Reshaping a small helical binder for ATP synthase subunit delta

The target is the delta subunit of ATP synthase from Flavobacteriales. The site is a mostly helical surface, with a hydrophobic patch bordered by acidic and basic side chains.

The target sequence: MAHYWVAKRYAKGLMDFLESSPEKEDIVMKEIKQLGELLREKEDLRNFFNSPVLEHRKMTAIMNEVFKDFTEETRNFLSLIIKQGRSRAIESIASEVMKLYRKKHKIEKATITSAYPLDDNQINAIIEKAKAGLPMGTTVEVTNRVNPDLIGGFVLRLADTQVDASLKTKLENIKKEFETKQHFIPKI

The starting design, a 64-residue minibinder: MRIESEERRERILAKIELLSQYLKLLQYVDGDDRIDDIIEEAIEDIRKLADVLERRAEARRRRA

The binder meets the site with two helices. Along the first, Ile12, Leu13, Ile16, Leu19 and Leu23 cover a patch that includes the target's Leu38, Leu45, Phe48, Phe67 and Phe70. Along the second, Ile39, Ile43 and Ile46 follow the target from Leu54 to Val66.

Each candidate makes one or more swaps in the reference, the best binder so far. All structures and binding effects described here come from computation, with none measured in an experiment.

The first candidate changes Ile16 to Gly in the first helix, where the isoleucine rests against the target's Leu45. Predicted affinity decreases sharply, and the binder can no longer be placed reliably on the target. Glycine both removes a hydrophobic side chain and makes a helix more flexible, and either effect could be responsible. The starting design remains the reference.

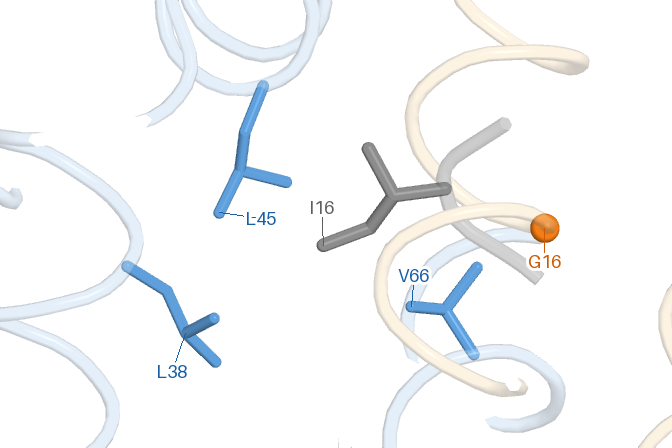
Ile16 to Gly, overlaid on the reference pose, with the old side chain in gray, the new residue in orange and the target's Leu38, Leu45 and Val66 in blue. Dashes in these pictures mark polar contacts in a single prediction; some don't hold up in repeat predictions, and the text doesn't count them.

Next comes Ser5 to Glu, early in the first helix, where the serine only grazes the target's Gln34. Predicted binding is essentially unchanged, and the swap is not kept. The glutamate brushes the target's Lys30 and Gln34, probably too lightly for its charge to matter.

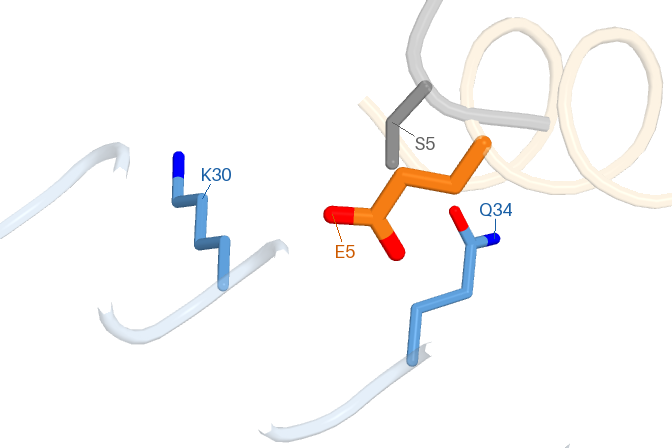
Ser5 to Glu beside the target's Lys30 and Gln34.

Lys15 to Asp and Glu54 to Lys reverse two charges at once. The binder's Lys15 hydrogen-bonds to the backbone of the target's Glu65 and Val66 and leans on that valine, while Glu54 sits near the target's similarly charged Asp69. The calculation strongly disfavors the pair, which is dropped. No dependable binding pose emerges. A short, acidic aspartate could hardly replace the lysine's hydrogen bonds, but the two swaps cannot be judged separately here.

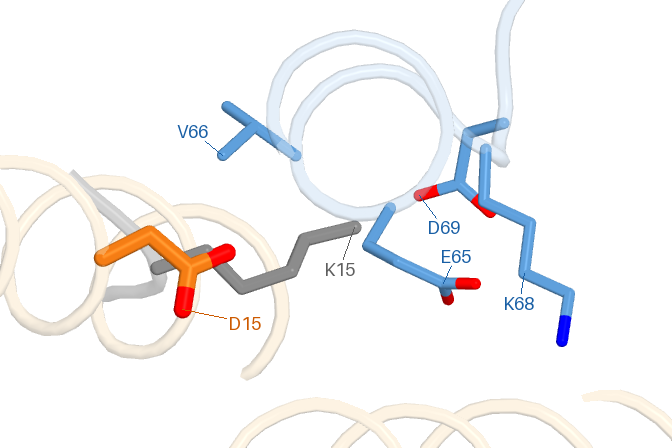
Lys15 to Asp, overlaid on the reference pose, with the target's Glu65, Val66, Lys68 and Asp69.

Another candidate combines Ser5 to Val with Arg47 to Glu. The serine skims the target's Gln34, and the arginine, on the second helix, lies against the target's Glu65 in a salt bridge. Predicted binding is greatly reduced, so the reference stands. Val5 remains peripheral, while Glu47 puts a negative charge beside Glu65. That repulsion is a plausible contributor. The binder's Ile46 also loses the target's Val66, and a new bridge from Glu54 to the target's Lys68 does not compensate.

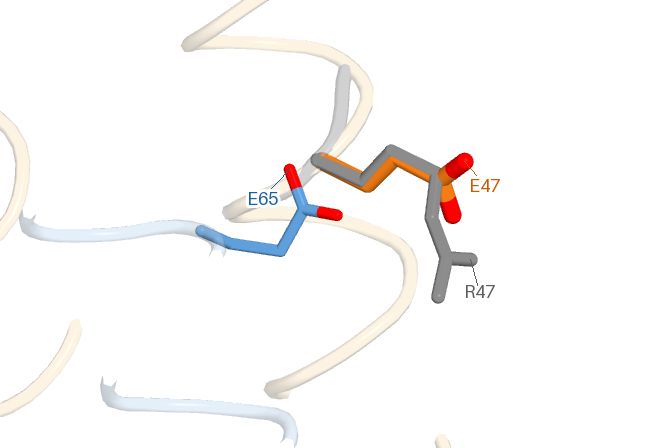
Arg47 to Glu next to the target's Glu65.

Ile39 to Ala shortens a second-helix side chain that contacts the target's Leu54 and Lys58. This is predicted to boost binding, and the candidate becomes the reference. Ala39 still touches Lys58, and the binder's Leu26 now reaches Leu54. The binder's Asp36 and Glu40 also settle against Lys58, although Asp36 gives up its salt bridge there. The smaller residue seems to let its neighbors fit more closely.

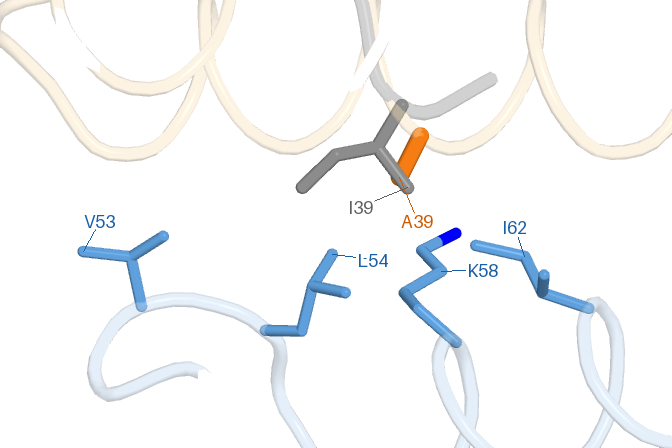
Ile39 to Ala among the target's Val53, Leu54, Lys58 and Ile62.

With Ala39 in place, Ile35 to Arg is paired with Glu54 to Arg. The isoleucine sits against Val53 in a target loop, and the glutamate hardly reaches the target's Lys68. Predicted affinity holds about level, and neither swap is retained. Arg35 keeps the Val53 contact, presumably through the hydrocarbon part of its side chain. Arg54 brings a positive charge near Lys68, with no evident net cost to the pair.

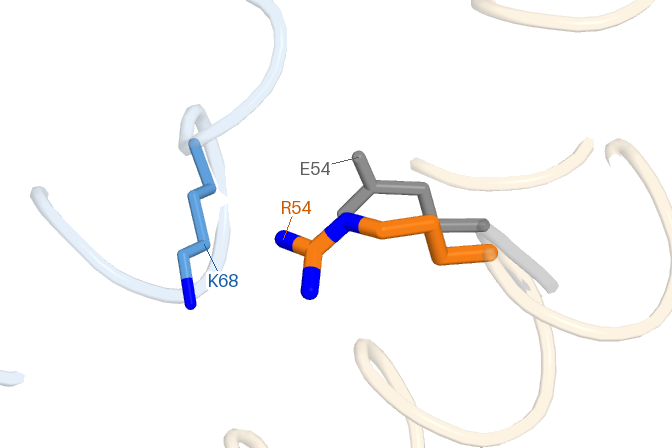
Glu54 to Arg near the target's Lys68.

Leu26 to Ala and Glu40 to Tyr alter both helices. In the reference, Leu26 covers the target's Val53 and Leu54, while Glu40 lies along the target's Lys58 and pairs with its charge. The combination is predicted to diminish binding substantially and is discarded. Neither new residue keeps a lasting contact with the target. Alanine is probably too short to reach the loop, and tyrosine cannot form the salt bridge, so either loss may matter.

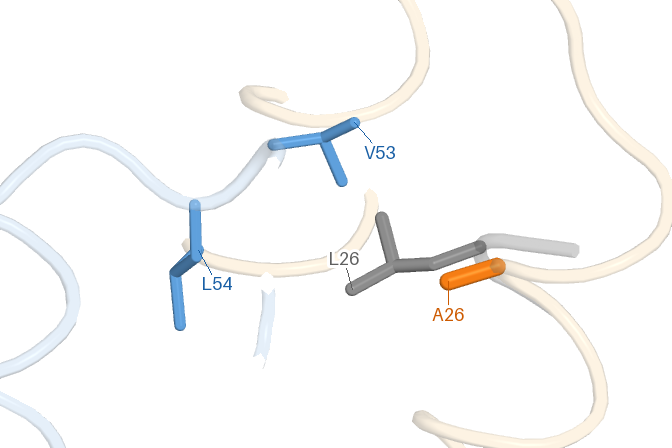
Leu26 to Ala with the target's Val53 and Leu54.

Glu40 to Leu and Arg47 to Leu replace the residues that form salt bridges with the target's Lys58 and Glu65. Predicted affinity decreases steeply, leaving the reference as it is. The leucines still touch those partners, and Leu40 adds the target's Leu54, but both bridges are gone. Other contacts rearrange, with the binder's Leu26 losing Leu54 and its Ile35 losing the target's Val53. Hydrophobic contact appears to be a poor substitute for charge pairing along this edge.

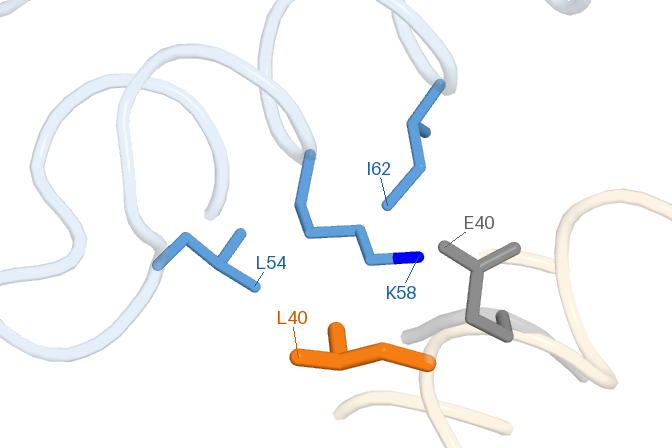
Glu40 to Leu with the target's Leu54, Lys58 and Ile62.

The next candidate makes Leu19 to Phe and Ile46 to Val. Leu19 nestles against the target's Phe48 and Ile62, and Ile46 against its Glu65 and Val66. The pair is heavily disfavored by the calculation and is set aside. Both new residues keep the same partners, so the contacts do not readily explain the result. A bulky ring might crowd its space, or the shorter valine might leave a gap.

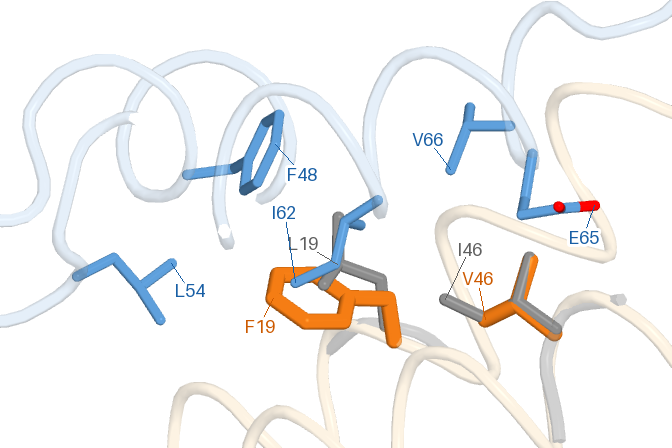
Leu19 to Phe and Ile46 to Val with the target's Phe48, Leu54, Ile62, Glu65 and Val66.

Ser20 to Gly comes with Ile46 to Leu. The serine hydrogen-bonds to the target's Asp44, and the isoleucine contacts the target's Glu65 and Val66. Predicted binding stays much the same, as does the reference. Leu46 keeps both partners, while Gly20 loses the hydrogen bond. The binder's Leu23 gains the target's Asn47, and its Asp51 loses a bridge to the target's Lys68. The serine's hydrogen bond looks dispensable, at least in this combination.

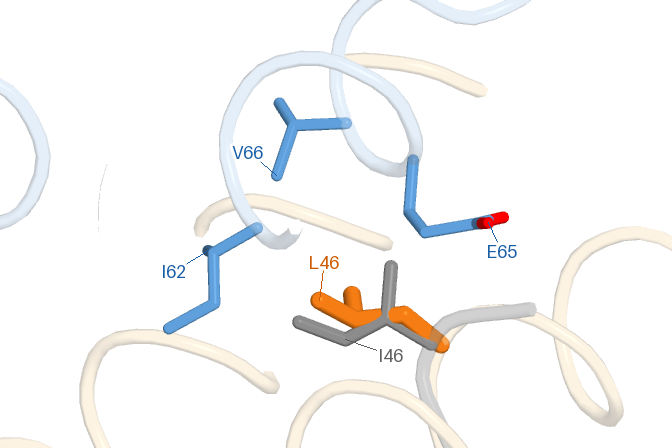
Ile46 to Leu beside the target's Ile62, Glu65 and Val66.

Ser5 to Glu returns, now with Asp32 to Arg. Ser5 lightly touches the target's Gln34, and Asp32, early in the second helix, has no consistent partner. Predicted affinity increases, and both swaps join Ala39 in the new reference. Glu5 stays at the margin. Arg32 hydrogen-bonds to the backbone of the target's Val53 and lies against its Glu55, forming a salt bridge. Since Ser5 to Glu alone made little difference earlier, the long, positive arginine is the likelier source of the gain.

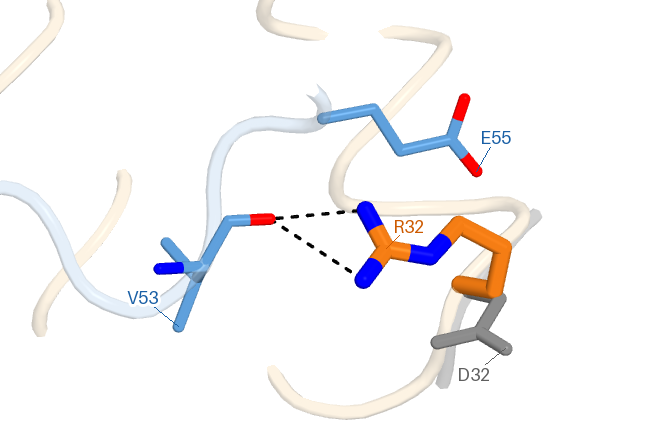
Asp32 to Arg with the target's Val53 and Glu55.

Glu17 to Ala and Glu40 to Asp follow. Glu17 has no regular contact with the target, whereas Glu40 rests on the target's Lys58 in a salt bridge. The calculation shows no clear preference, so neither is adopted. Asp40 loses the close packing but keeps the bridge, suggesting that charge matters more than length here.

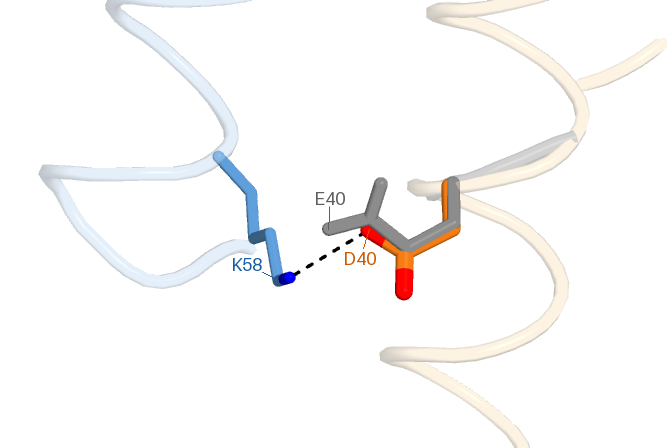
Glu40 to Asp facing the target's Lys58.

Glu54 to Arg is then tried alone, replacing an acid that sits near the target's Asp69. Predicted binding is about the same, and the reference keeps its glutamate. The arginine finds no stable partner. Removing the neighboring negative charge seems to bring little benefit, perhaps because this position lies at the fringe of the interface.

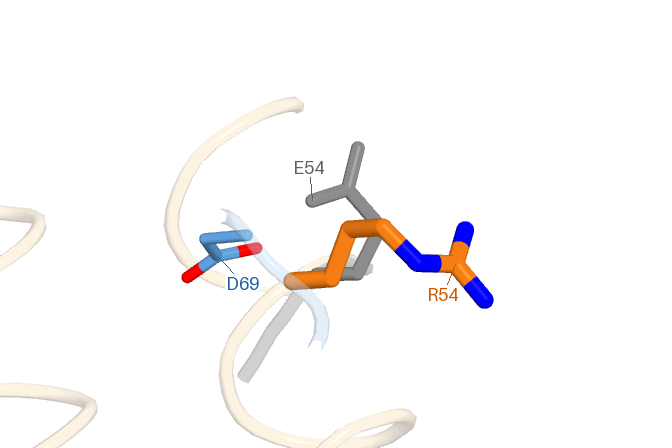
Glu54 to Arg with the target's Asp69.

Leu13 to Glu is combined with Arg56 to Glu. The leucine contacts the target's Leu38 and Lys42, while the arginine makes no sustained contact. Predicted affinity hardly moves, and the swaps are left behind. Glu13 loses Leu38 and sits near the target's acidic Glu41, but forms a salt bridge with Lys42. Meanwhile the binder's Arg9 picks up Leu38 and bridges to the target's Glu37. These gains and losses may roughly cancel.

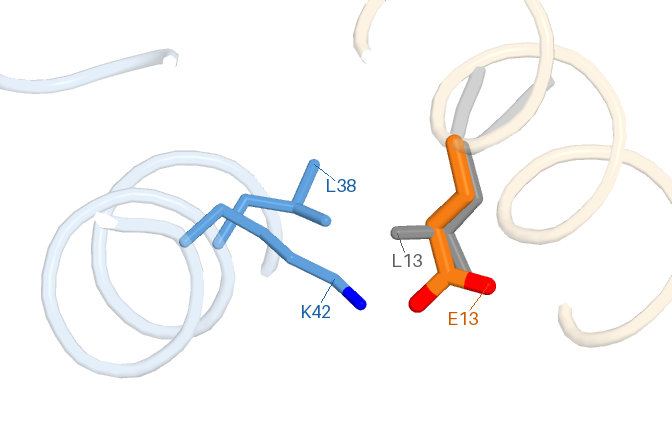
Leu13 to Glu beside the target's Leu38 and Lys42.

Glu40 to Asp appears again, this time with Ala57 to Ser. Glu40 pairs with the target's Lys58, and Ala57 has no steady partner. Predicted binding is effectively unchanged, so the reference carries on. The binder's Arg8 loses a hydrogen bond to the target's Gln34, but Asp40 again holds the Lys58 bridge, supporting the idea that either acid can serve.

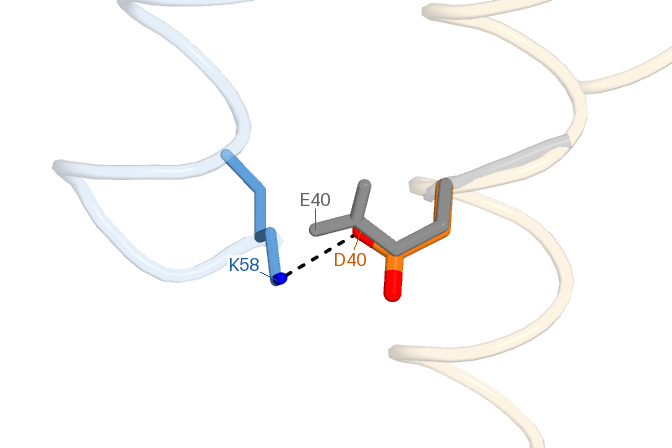
Glu40 to Asp alongside the target's Lys58.

Arg8 to Asn and Ser20 to Phe both fall on the first helix. Arg8 bridges to the target's Glu31, hydrogen-bonds to its Gln34 and touches its Asp69, while Ser20 sits against the target's Asp44. Together they are predicted to diminish binding severely and are rejected. The binder's placement becomes uncertain, so any explanation is tentative. Asparagine lacks arginine's reach and charge, and phenylalanine may be too large for the serine's space.

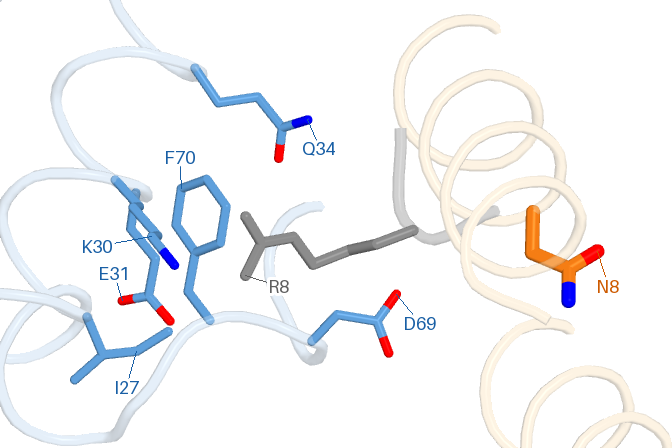
Arg8 to Asn, overlaid on the reference pose, with the target's Ile27, Lys30, Glu31, Gln34, Asp69 and Phe70.

Leu26 to Ile moves the branch point of a side chain that rests on the target's Leu54. The calculation rates the two designs about equally, and leucine stays. Ile26 only brushes the target's Val53 and Leu54, and the binder's Arg32 loses its bridge to the target's Glu55. The contacts do not show why this costs so little, but that bridge is apparently not essential.

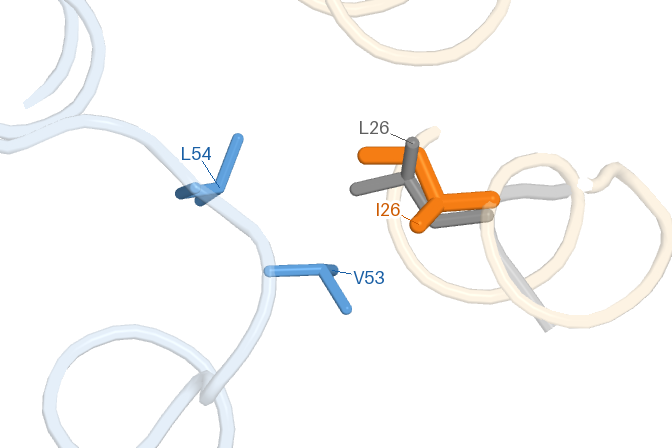
Leu26 to Ile near the target's Val53 and Leu54.

The best design overall carries Ser5 to Glu, Asp32 to Arg and Ile39 to Ala. Its predicted binding is greatly improved over the start, and its interface is modelled with confidence.

Its sequence: MRIEEEERRERILAKIELLSQYLKLLQYVDGRDRIDDIAEEAIEDIRKLADVLERRAEARRRRA

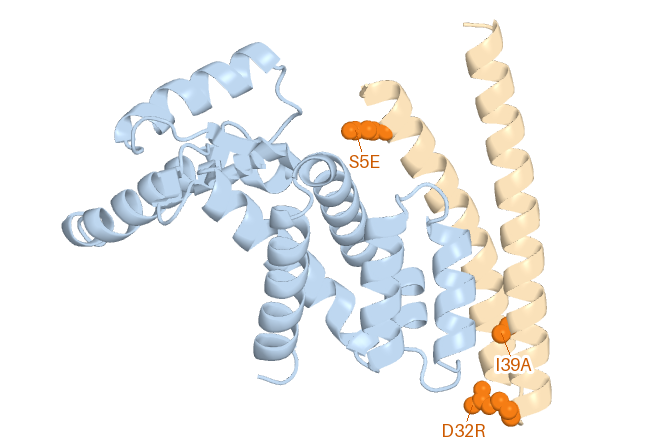
The whole final complex, with the target in pale blue, the binder in pale orange and the changed side chains Glu5, Arg32 and Ala39 as orange spheres.

For this target, the predictions favor a closely fitted hydrophobic center, supplied by the binder's Ile12, Ile16, Leu19, Leu23, Ile43 and Ile46, though positions 12, 23 and 43 are judged on contacts alone. Near the target loop from Val53 to Glu55, they favor a binder with a small alanine at 39, leucine or isoleucine at 26, and probably arginine at 32.

Around that center, they favor complementary polar partners: Arg8 for the target's Glu31, Lys15 for its backbone at Glu65 and Val66, either acid at 40 for its Lys58, and Arg47 for its Glu65. Binder positions 5 and 54 appear to offer little leverage. The clearest thing to avoid is glycine at 16. On the less certain evidence of paired swaps, the predictions also discourage removing or reversing those complementary charges, trimming 26 to alanine, shortening 46 to valine, and placing bulky rings at 19 or 20.